The target is the mitochondrial single-stranded DNA-binding protein of Bemisia tabaci.

Target sequence: MFSQTVYNLISKGRPCFRNQFVRSFCSPVGSNVEKSINEVRLLGRVGAEPEKRGSEEHPVVTFQLATDTSYRNSAGEITQKTEWHRIAVFRPKLRDTVYDYLQKGKRVYVAGRISYGSMTTESGSTVNLCSIIADDIIFLHS

Starting minibinder sequence: PSLEELLAANRRRRYNEKRREFEDLVWAIMAAREAGDDSEPYEREYAAAIEQYWDRVDPENYGIAERWMRENGLA

Folding the sequences together gives this model.
Amino acid sequence: MFSQTVYNLISKGRPCFRNQFVRSFCSPVGSNVEKSINEVRLLGRVGAEPEKRGSEEHPVVTFQLATDTSYRNSAGEITQKTEWHRIAVFRPKLRDTVYDYLQKGKRVYVAGRISYGSMTTESGSTVNLCSIIADDIIFLHS
Amino acid sequence: PSLEELLAANRRRRYNEKRREFEDLVWAIMAAREAGDDSEPYEREYAAAIEQYWDRVDPENYGIAERWMRENGLA
């Protein structure tokens, strides 16, 4: 069974696959685009129910994620600091899963990338629009 | 509450509603780009809304919106 099919391929020679492999193997190697890394990993708790934003045709789901860190203050005491991160989910299946199932207080791991934006008011105040665009989310128990 | 307080509260509410509408256009632009779809209809709507809203309703906020668009590659 196996030998007849393999035998026919061997005895008749293989199609030249060099151009396809070389192009697949060599594409994007000579690209003019400079390599960079934009990766964020967060483990924290959801601060409020997710919201659907954007448009009906092009939606995004967003939520706030809280992380805690410890630091030593000027008095030498260990203090905890909570930081809030805006998570944006564009990928359709992940977005829909987050919207349908993620709840306030749940613990999640987020892998994604930072997207920056800032606005300075005419009064001098700055509005930061930094978001973490989620590539993957792992829903943890408790 | 005084008339001035009621008018101020209404202005804040209208401002927040407009801000949310602008934000949703920006979110839609980002979502279209992530999906590989054309974002230009949203970009045009955003540009038109900024010109109409900021230039006509609250000139003191014009610099904020324009700066934000430049920083995010929308203007």

Every complex here is a computer model, and every binding outcome is a prediction drawn from such models, not a measurement.

## Positions 37 and 67

The starting binder is our first working design. Its loop residue Asp37 hydrogen-bonds to and rests against the target's His58, while Arg67, in helix 2, has no steady contact. Does changing Asp37 to Met and Arg67 to Leu weaken or strengthen predicted binding?

It weakens it greatly, and no reliable pose emerges. Methionine cannot reproduce aspartate's hydrogen bond, which may matter, though either change could be responsible.

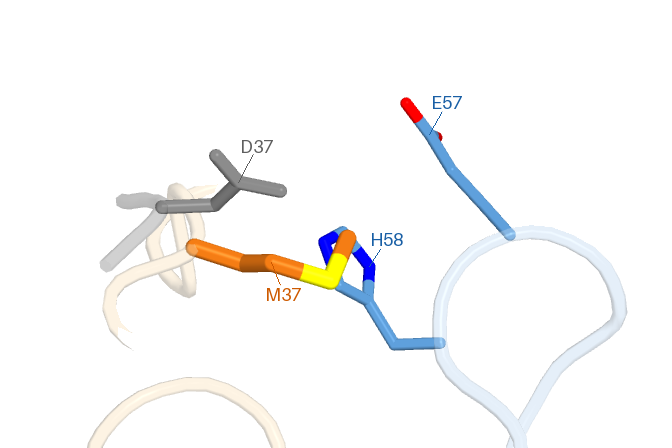
Asp37 to Met near the target's Glu57 and His58, with the old side chain gray, the new one orange and target residues blue. In every panel, a dashed line is a polar contact in that particular model; only those that persist from model to model count as bonds in the text.

## Positions 27 and 67

The binder's Trp27, in helix 1, lies against the target's Arg53, Val60, Thr62, Arg86, Ala88 and Phe90. Which way does predicted binding move with Trp27 to Leu and Arg67 to Glu?

Hardly at all, so the working design stays. Leu27 reaches only Arg53 and Val60, and Glu67 makes no steady contact. The binder shifts, however, pairing its Glu23 with the target's Arg86 and its Met30 with Ile133, which may compensate.

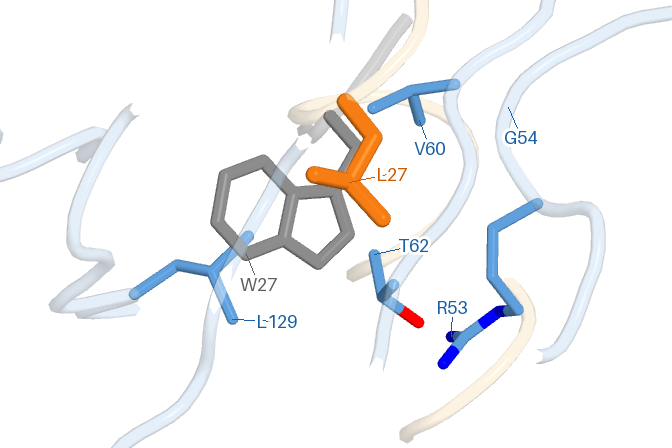
Trp27 to Leu among the target's Arg53, Val60 and Thr62.

## Positions 20 and 24

In helix 1, Arg20 forms a salt bridge with the target's Glu51 and leans on Arg53 despite their like charges. The binder's Asp24 bridges to that same Arg53 and hydrogen-bonds to the backbone of neighboring Gly54. Should Arg20 to Phe with Asp24 to Glu be avoided?

Yes, predicted binding drops. Glu24 keeps both polar links in a shifted pose, but Phe20 finds no partner. The lost salt bridge is a plausible cost, despite new contacts near the binder's N-terminus.

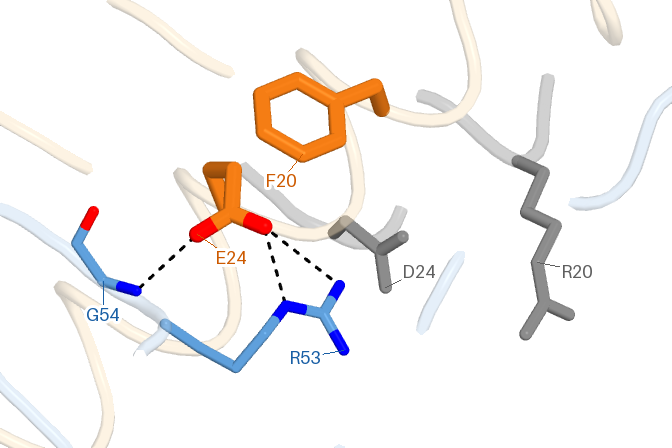
Arg20 to Phe and Asp24 to Glu beside the target's Arg53 and Gly54.

## Positions 34 and 42

Glu34, in helix 1, touches the target's Phe90 and pairs with Arg113. Tyr42, in helix 2, hydrogen-bonds to and lies against the target's Ser55 and His58. Is the modelled association stronger or weaker with Glu34 to Leu and Tyr42 to Ser?

Much weaker, with no dependable pose. Leucine has no charge and serine lacks tyrosine's reach, so two holds are probably lost together.

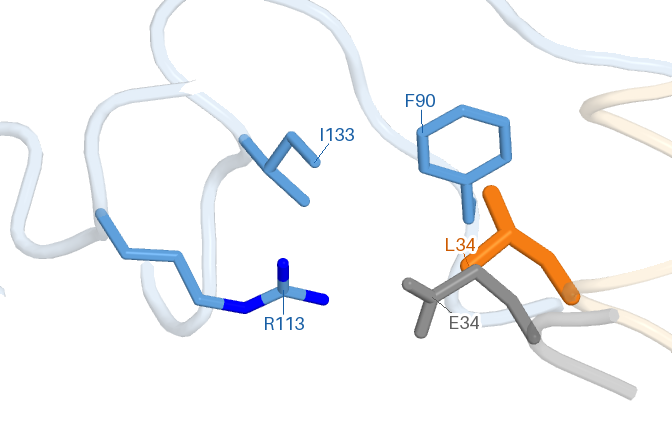
Glu34 to Leu near the target's Phe90, Arg113 and Ile133.

## Positions 42 and 67

The next mutant combines Tyr42 to Asp, replacing the ring beside the target's Ser55 and His58, with Arg67 to Glu, away from the interface. Does predicted binding go up or down?

Down. The pose moves, and neither new residue holds the target. Since Glu67 also appears in a neutral mutant, suspicion falls on position 42, where aspartate seems too short to replace tyrosine.

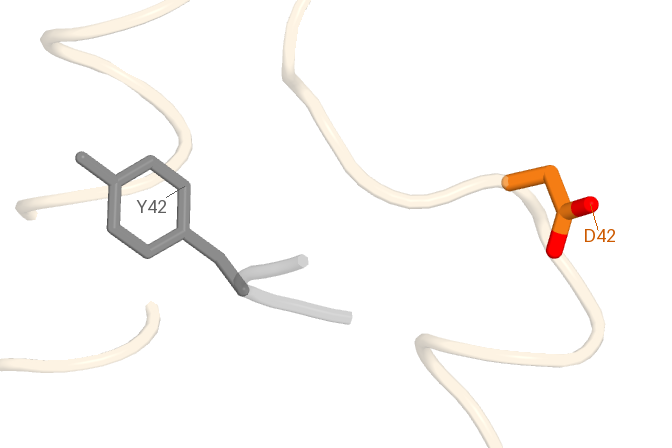
The binder's Tyr42 to Asp change in close-up.

## Positions 24 and 60

Asp24 holds the target's Arg53 and Gly54, whereas Glu60, in helix 2, has no regular partner. Should we steer clear of Asp24 to Asn with Glu60 to Asp?

Yes, predicted binding falls sharply, and the model cannot place the binder confidently. Asparagine has aspartate's shape without its charge, so a missing salt bridge is the likely, though not isolated, cause.

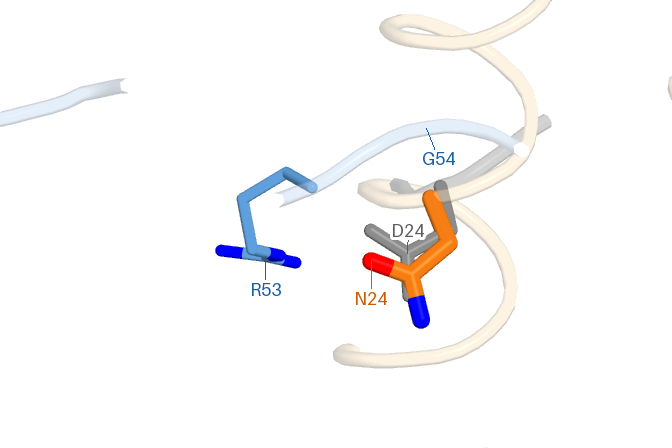
Asp24 to Asn beside the target's Arg53 and Gly54.

## Positions 28 and 60

Ala28, in helix 1, sits against the target's Gly54. Does Ala28 to Ser, with the noncontacting Glu60 to Thr, loosen or tighten the predicted association?

It tightens it, and this mutant becomes the working design. In an adjusted pose, Ser28 hydrogen-bonds to the backbone of the target's Ser55. A small hydroxyl group seems to suit this close approach to a loop, though Thr60, still without contacts, may contribute.

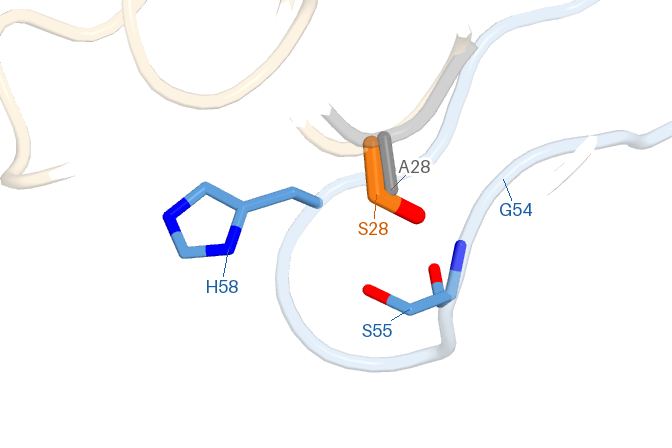
Ala28 to Ser near the target's Gly54, Ser55 and His58.

## Positions 28 and 33

Ser28 now bonds to the target's Ser55 backbone, while Arg33, on the same binder helix, has no lasting contact. In which direction do Ser28 to Ile and Arg33 to Tyr send predicted binding?

Steeply downward, leaving no trustworthy pose. Isoleucine has no hydroxyl and may crowd a spot that accommodates alanine and serine, but Tyr33 could share the blame.

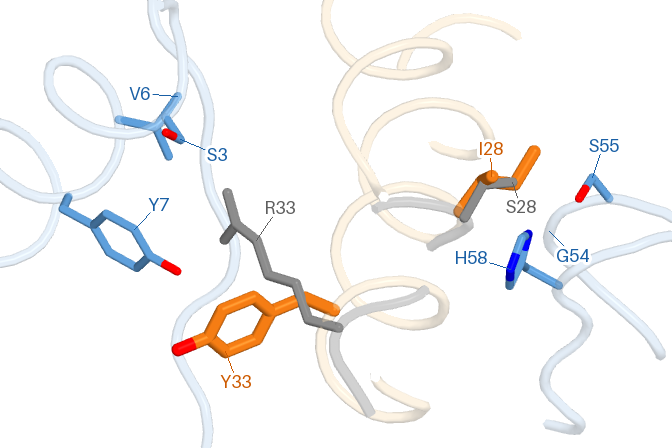
Ser28 to Ile and Arg33 to Tyr, with the target's Val6, Tyr7, Gly54 and Ser55.

## Positions 22 and 37

Phe22, in helix 1, just grazes the target's Val127, and Asp37 bonds to its His58. Is Phe22 to Asn with Asp37 to Asn a pair to avoid?

Yes, predicted binding is far poorer. Asn37 keeps the His58 contacts, but Asn22 has none, the pose shifts, and the binder's Glu23 leaves the target's Leu129. These small losses hardly explain the drop. Perhaps the ring supports the binder's fold, or the charge at 37 matters.

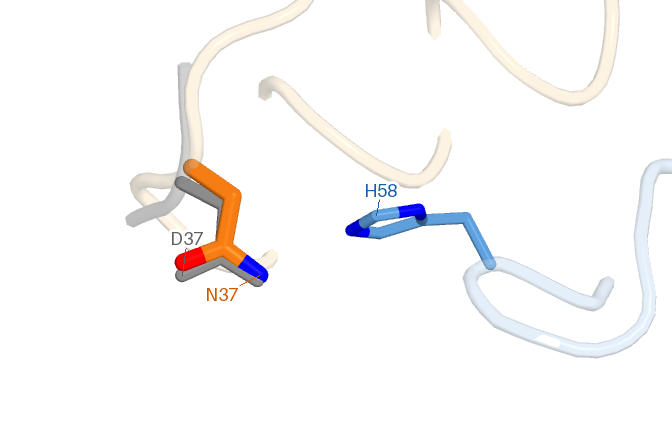
Asp37 to Asn beside the target's His58.

## Positions 20 and 34

The binder's Arg20 and Glu34 pair with the target's Glu51 and Arg113, respectively. Do Arg20 to Asp and Glu34 to Arg strengthen or weaken the modelled complex?

They weaken it severely, and no convincing pose remains. Each reversal would face a like charge, probably turning two attractions into repulsions.

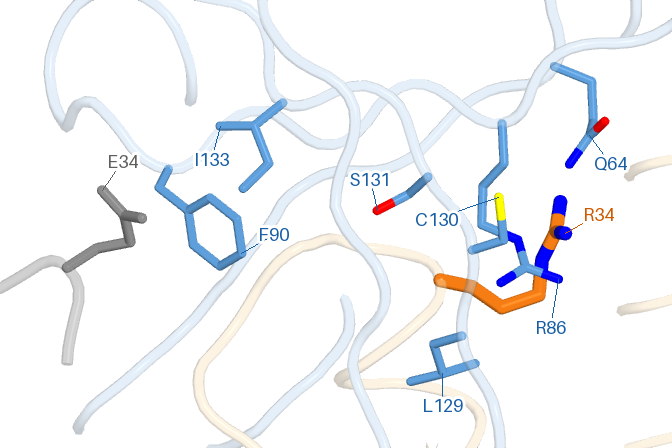
Glu34 to Arg near the target's Arg86, Phe90 and Ile133.

## Positions 20 and 37

Arg20 reaches the target's Glu51 and Arg53, and Asp37 its His58. Where does predicted binding go with Arg20 to Lys and Asp37 to Ser?

It declines. Ser37 preserves the His58 hydrogen bond. Lys20 stays beside the positive Arg53 but loses the bridge to Glu51, suggesting that arginine's reach and geometry matter as well as its charge.

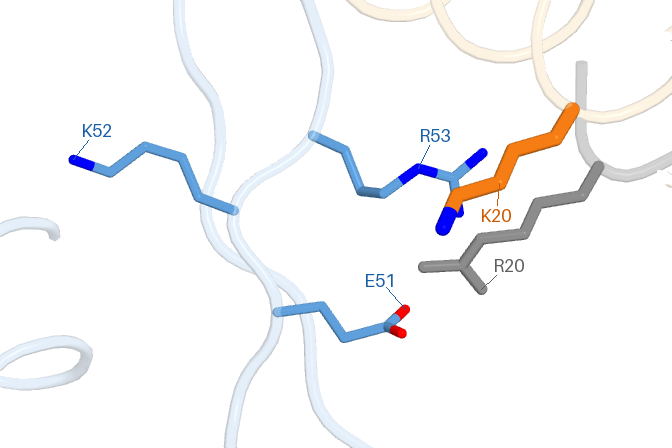
Arg20 to Lys beside the target's Glu51, Lys52 and Arg53.

## Positions 33 and 74

Neither Arg33 nor Leu74, in the binder's tail, touches the target consistently. Should Arg33 to Lys with Leu74 to Tyr be avoided?

Not necessarily: the prediction is about the same, and the working design stands. Neither replacement engages the target, which probably explains the tolerance.

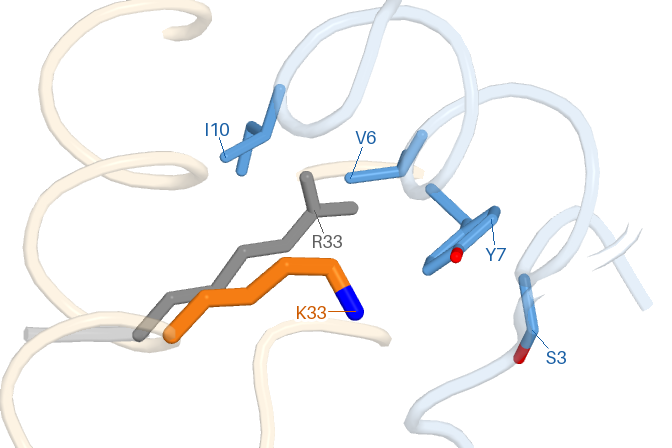
Arg33 to Lys with the target's Ser3, Val6, Tyr7 and Ile10.

## Positions 58 and 69

The binder's Asp58 and Met69, both in helix 2, also lack steady partners. Will Asp58 to Ile and Met69 to Leu weaken or strengthen predicted binding?

They strengthen it, and both enter the working design. Ile58 settles against the target's Ile10 and Ser11, and Leu69 against its Phe2. As the pose shifts, the binder's Leu3 gains the target's Val6 and Leu9, and Glu4 also meets Leu9, while Ile50 leaves the target's Thr121. Nonpolar side chains appear to suit the target's greasy N-terminal segment.

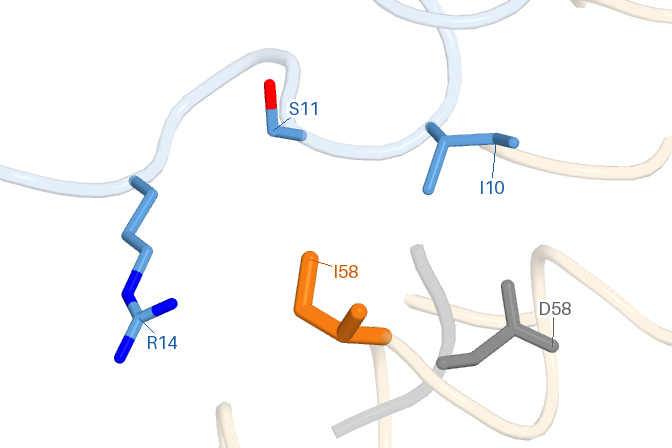
Asp58 to Ile near the target's Ile10, Ser11 and Arg14.

## Positions 50 and 51

In helix 2, Ile50 currently has no stable contact, and the binder's Glu51 pairs with the target's Arg14. Does predicted binding rise or fall with Ile50 to Val and Glu51 to Asp?

Neither, to any real extent, so the changes are not kept. Val50 remains unengaged, and Asp51 pairs with the target's Arg18 instead. One salt bridge apparently substitutes for another.

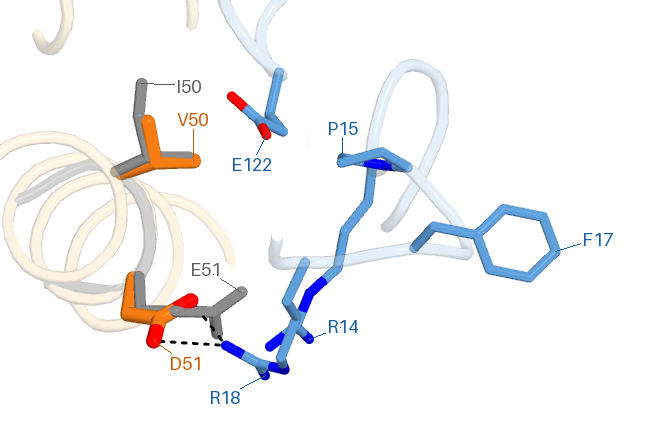
Ile50 to Val and Glu51 to Asp near the target's Arg14, Phe17 and Arg18.

## Positions 58 and 61

Ile58 rests on the target's Ile10 and Ser11. Nearby in the binder, Asn61 touches that Ile10 and hydrogen-bonds to its backbone. Should we reject Ile58 to Glu with Asn61 to Gln?

Yes, predicted binding suffers. Both positions lose their contacts, the pose moves, and the binder's Leu3 and Glu4 let go of the target's N-terminal helix. Like aspartate before it, glutamate seems ill-suited to this nonpolar patch, and the longer Gln61 may misplace its amide.

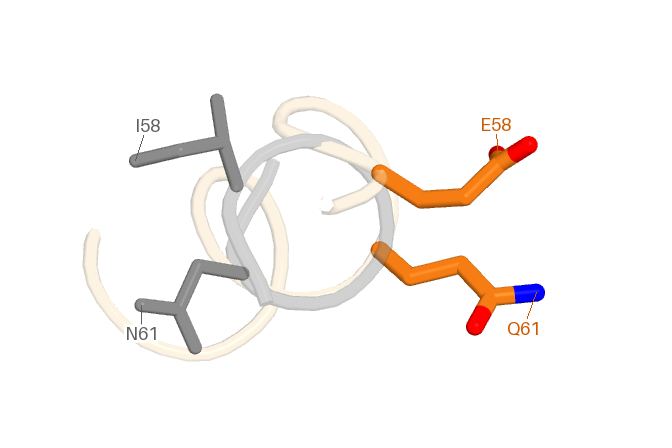
The binder's Ile58 to Glu and Asn61 to Gln changes in close-up.

## Positions 24 and 43

Asp24 links to the target's Arg53 and Gly54, and Glu43, in helix 2, touches its Phe21. Do Asp24 to Glu and Glu43 to Gln help or hurt the predicted association?

They hurt it badly. Glu24 retains the salt bridge and hydrogen bond, but Gln43 loses its contact. The binder's Arg20 also leaves the target's Glu51 and Arg53, and Val26 leaves Leu129. The longer acid may disturb its neighbors, although neither mutant containing Glu24 tests it alone.

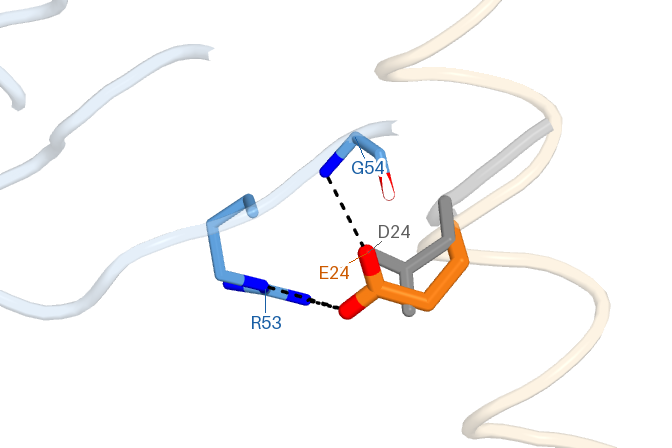
Asp24 to Glu beside the target's Arg53 and Gly54.

## Positions 3 and 69

Leu3, at the start of helix 1, lies on the target's Val6 and Leu9, and the binder's Leu69 lies on Phe2. Which direction does predicted binding take with Leu3 to Ala and Leu69 to Met?

Downward. Neither replacement holds the target. The binder's Glu4 and Leu7 also lose the target's Leu9, and Glu4 loses its salt bridge to Lys12. The two leucines probably help secure this whole patch.

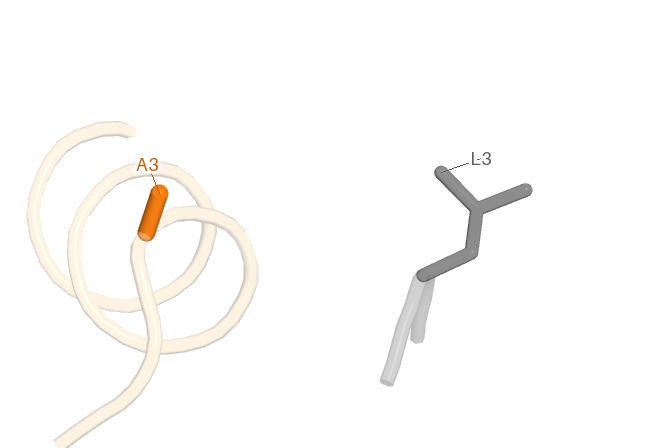
The binder's Leu3 to Ala change in close-up.

## Positions 22 and 45

In the working design, neither Phe22 nor Glu45, in helix 2, makes steady contact. Should Phe22 to Tyr with Glu45 to Arg be avoided?

No, predicted binding improves, and both changes are kept. Tyr22 only brushes the target's Met119, and Arg45 has no partner, so their own contacts explain little. Elsewhere, the binder's Tyr15 gains the target's Thr120 and Asp55 pairs with Arg14, while Val26 loses Met119 and Leu129. The benefit may be indirect.

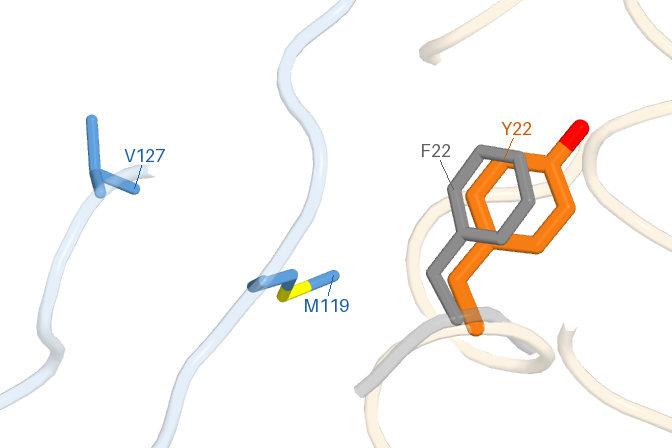
Phe22 to Tyr near the target's Met119 and Val127.

## What this target wants

That mutant is the best design overall, predicted to bind far better than the start and with a confidently modelled interface. It carries Phe22 to Tyr, Ala28 to Ser, Glu45 to Arg, Asp58 to Ile, Glu60 to Thr and Met69 to Leu.

Final sequence: PSLEELLAANRRRRYNEKRREYEDLVWSIMAAREAGDDSEPYERRYAAAIEQYWDRVIPTNYGIAERWLRENGLA

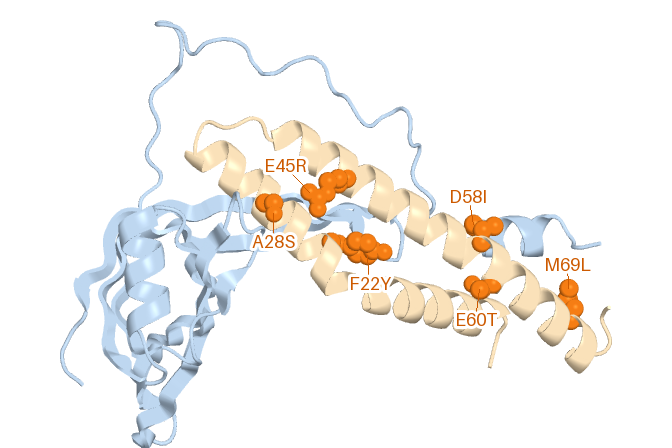
The final complex, with the target pale blue, the binder pale orange and side chains that differ from the start as orange spheres.

The predictions favor matched charges along helix 1: Arg20 for the target's Glu51, Asp24 for its Arg53, and Glu34 for its Arg113. At the target's loop from Gly54 to His58, they favor a small hydrogen-bonding residue at binder position 28, the long ring of Tyr42, and Asp37. Trp27 covers a broad surface, though a mutant with leucine there fares similarly.

The target's N-terminal segment favors nonpolar partners, namely the binder's Leu3, Ile58 and Leu69, with Asn61 adding a backbone hydrogen bond. The binder's Tyr15, Tyr46 and Tyr53 also bond to the target's backbone at Thr120 and Glu122, but are untested.

Since changes come in pairs, individual credit remains uncertain. Still, the predictions argue against reversing or removing the paired charges, adding bulk at 28, shortening 42, putting a small polar residue at 22 or placing an acid at 58. Even lysine at 20 and glutamate at 24 appear only in mutants predicted to bind worse.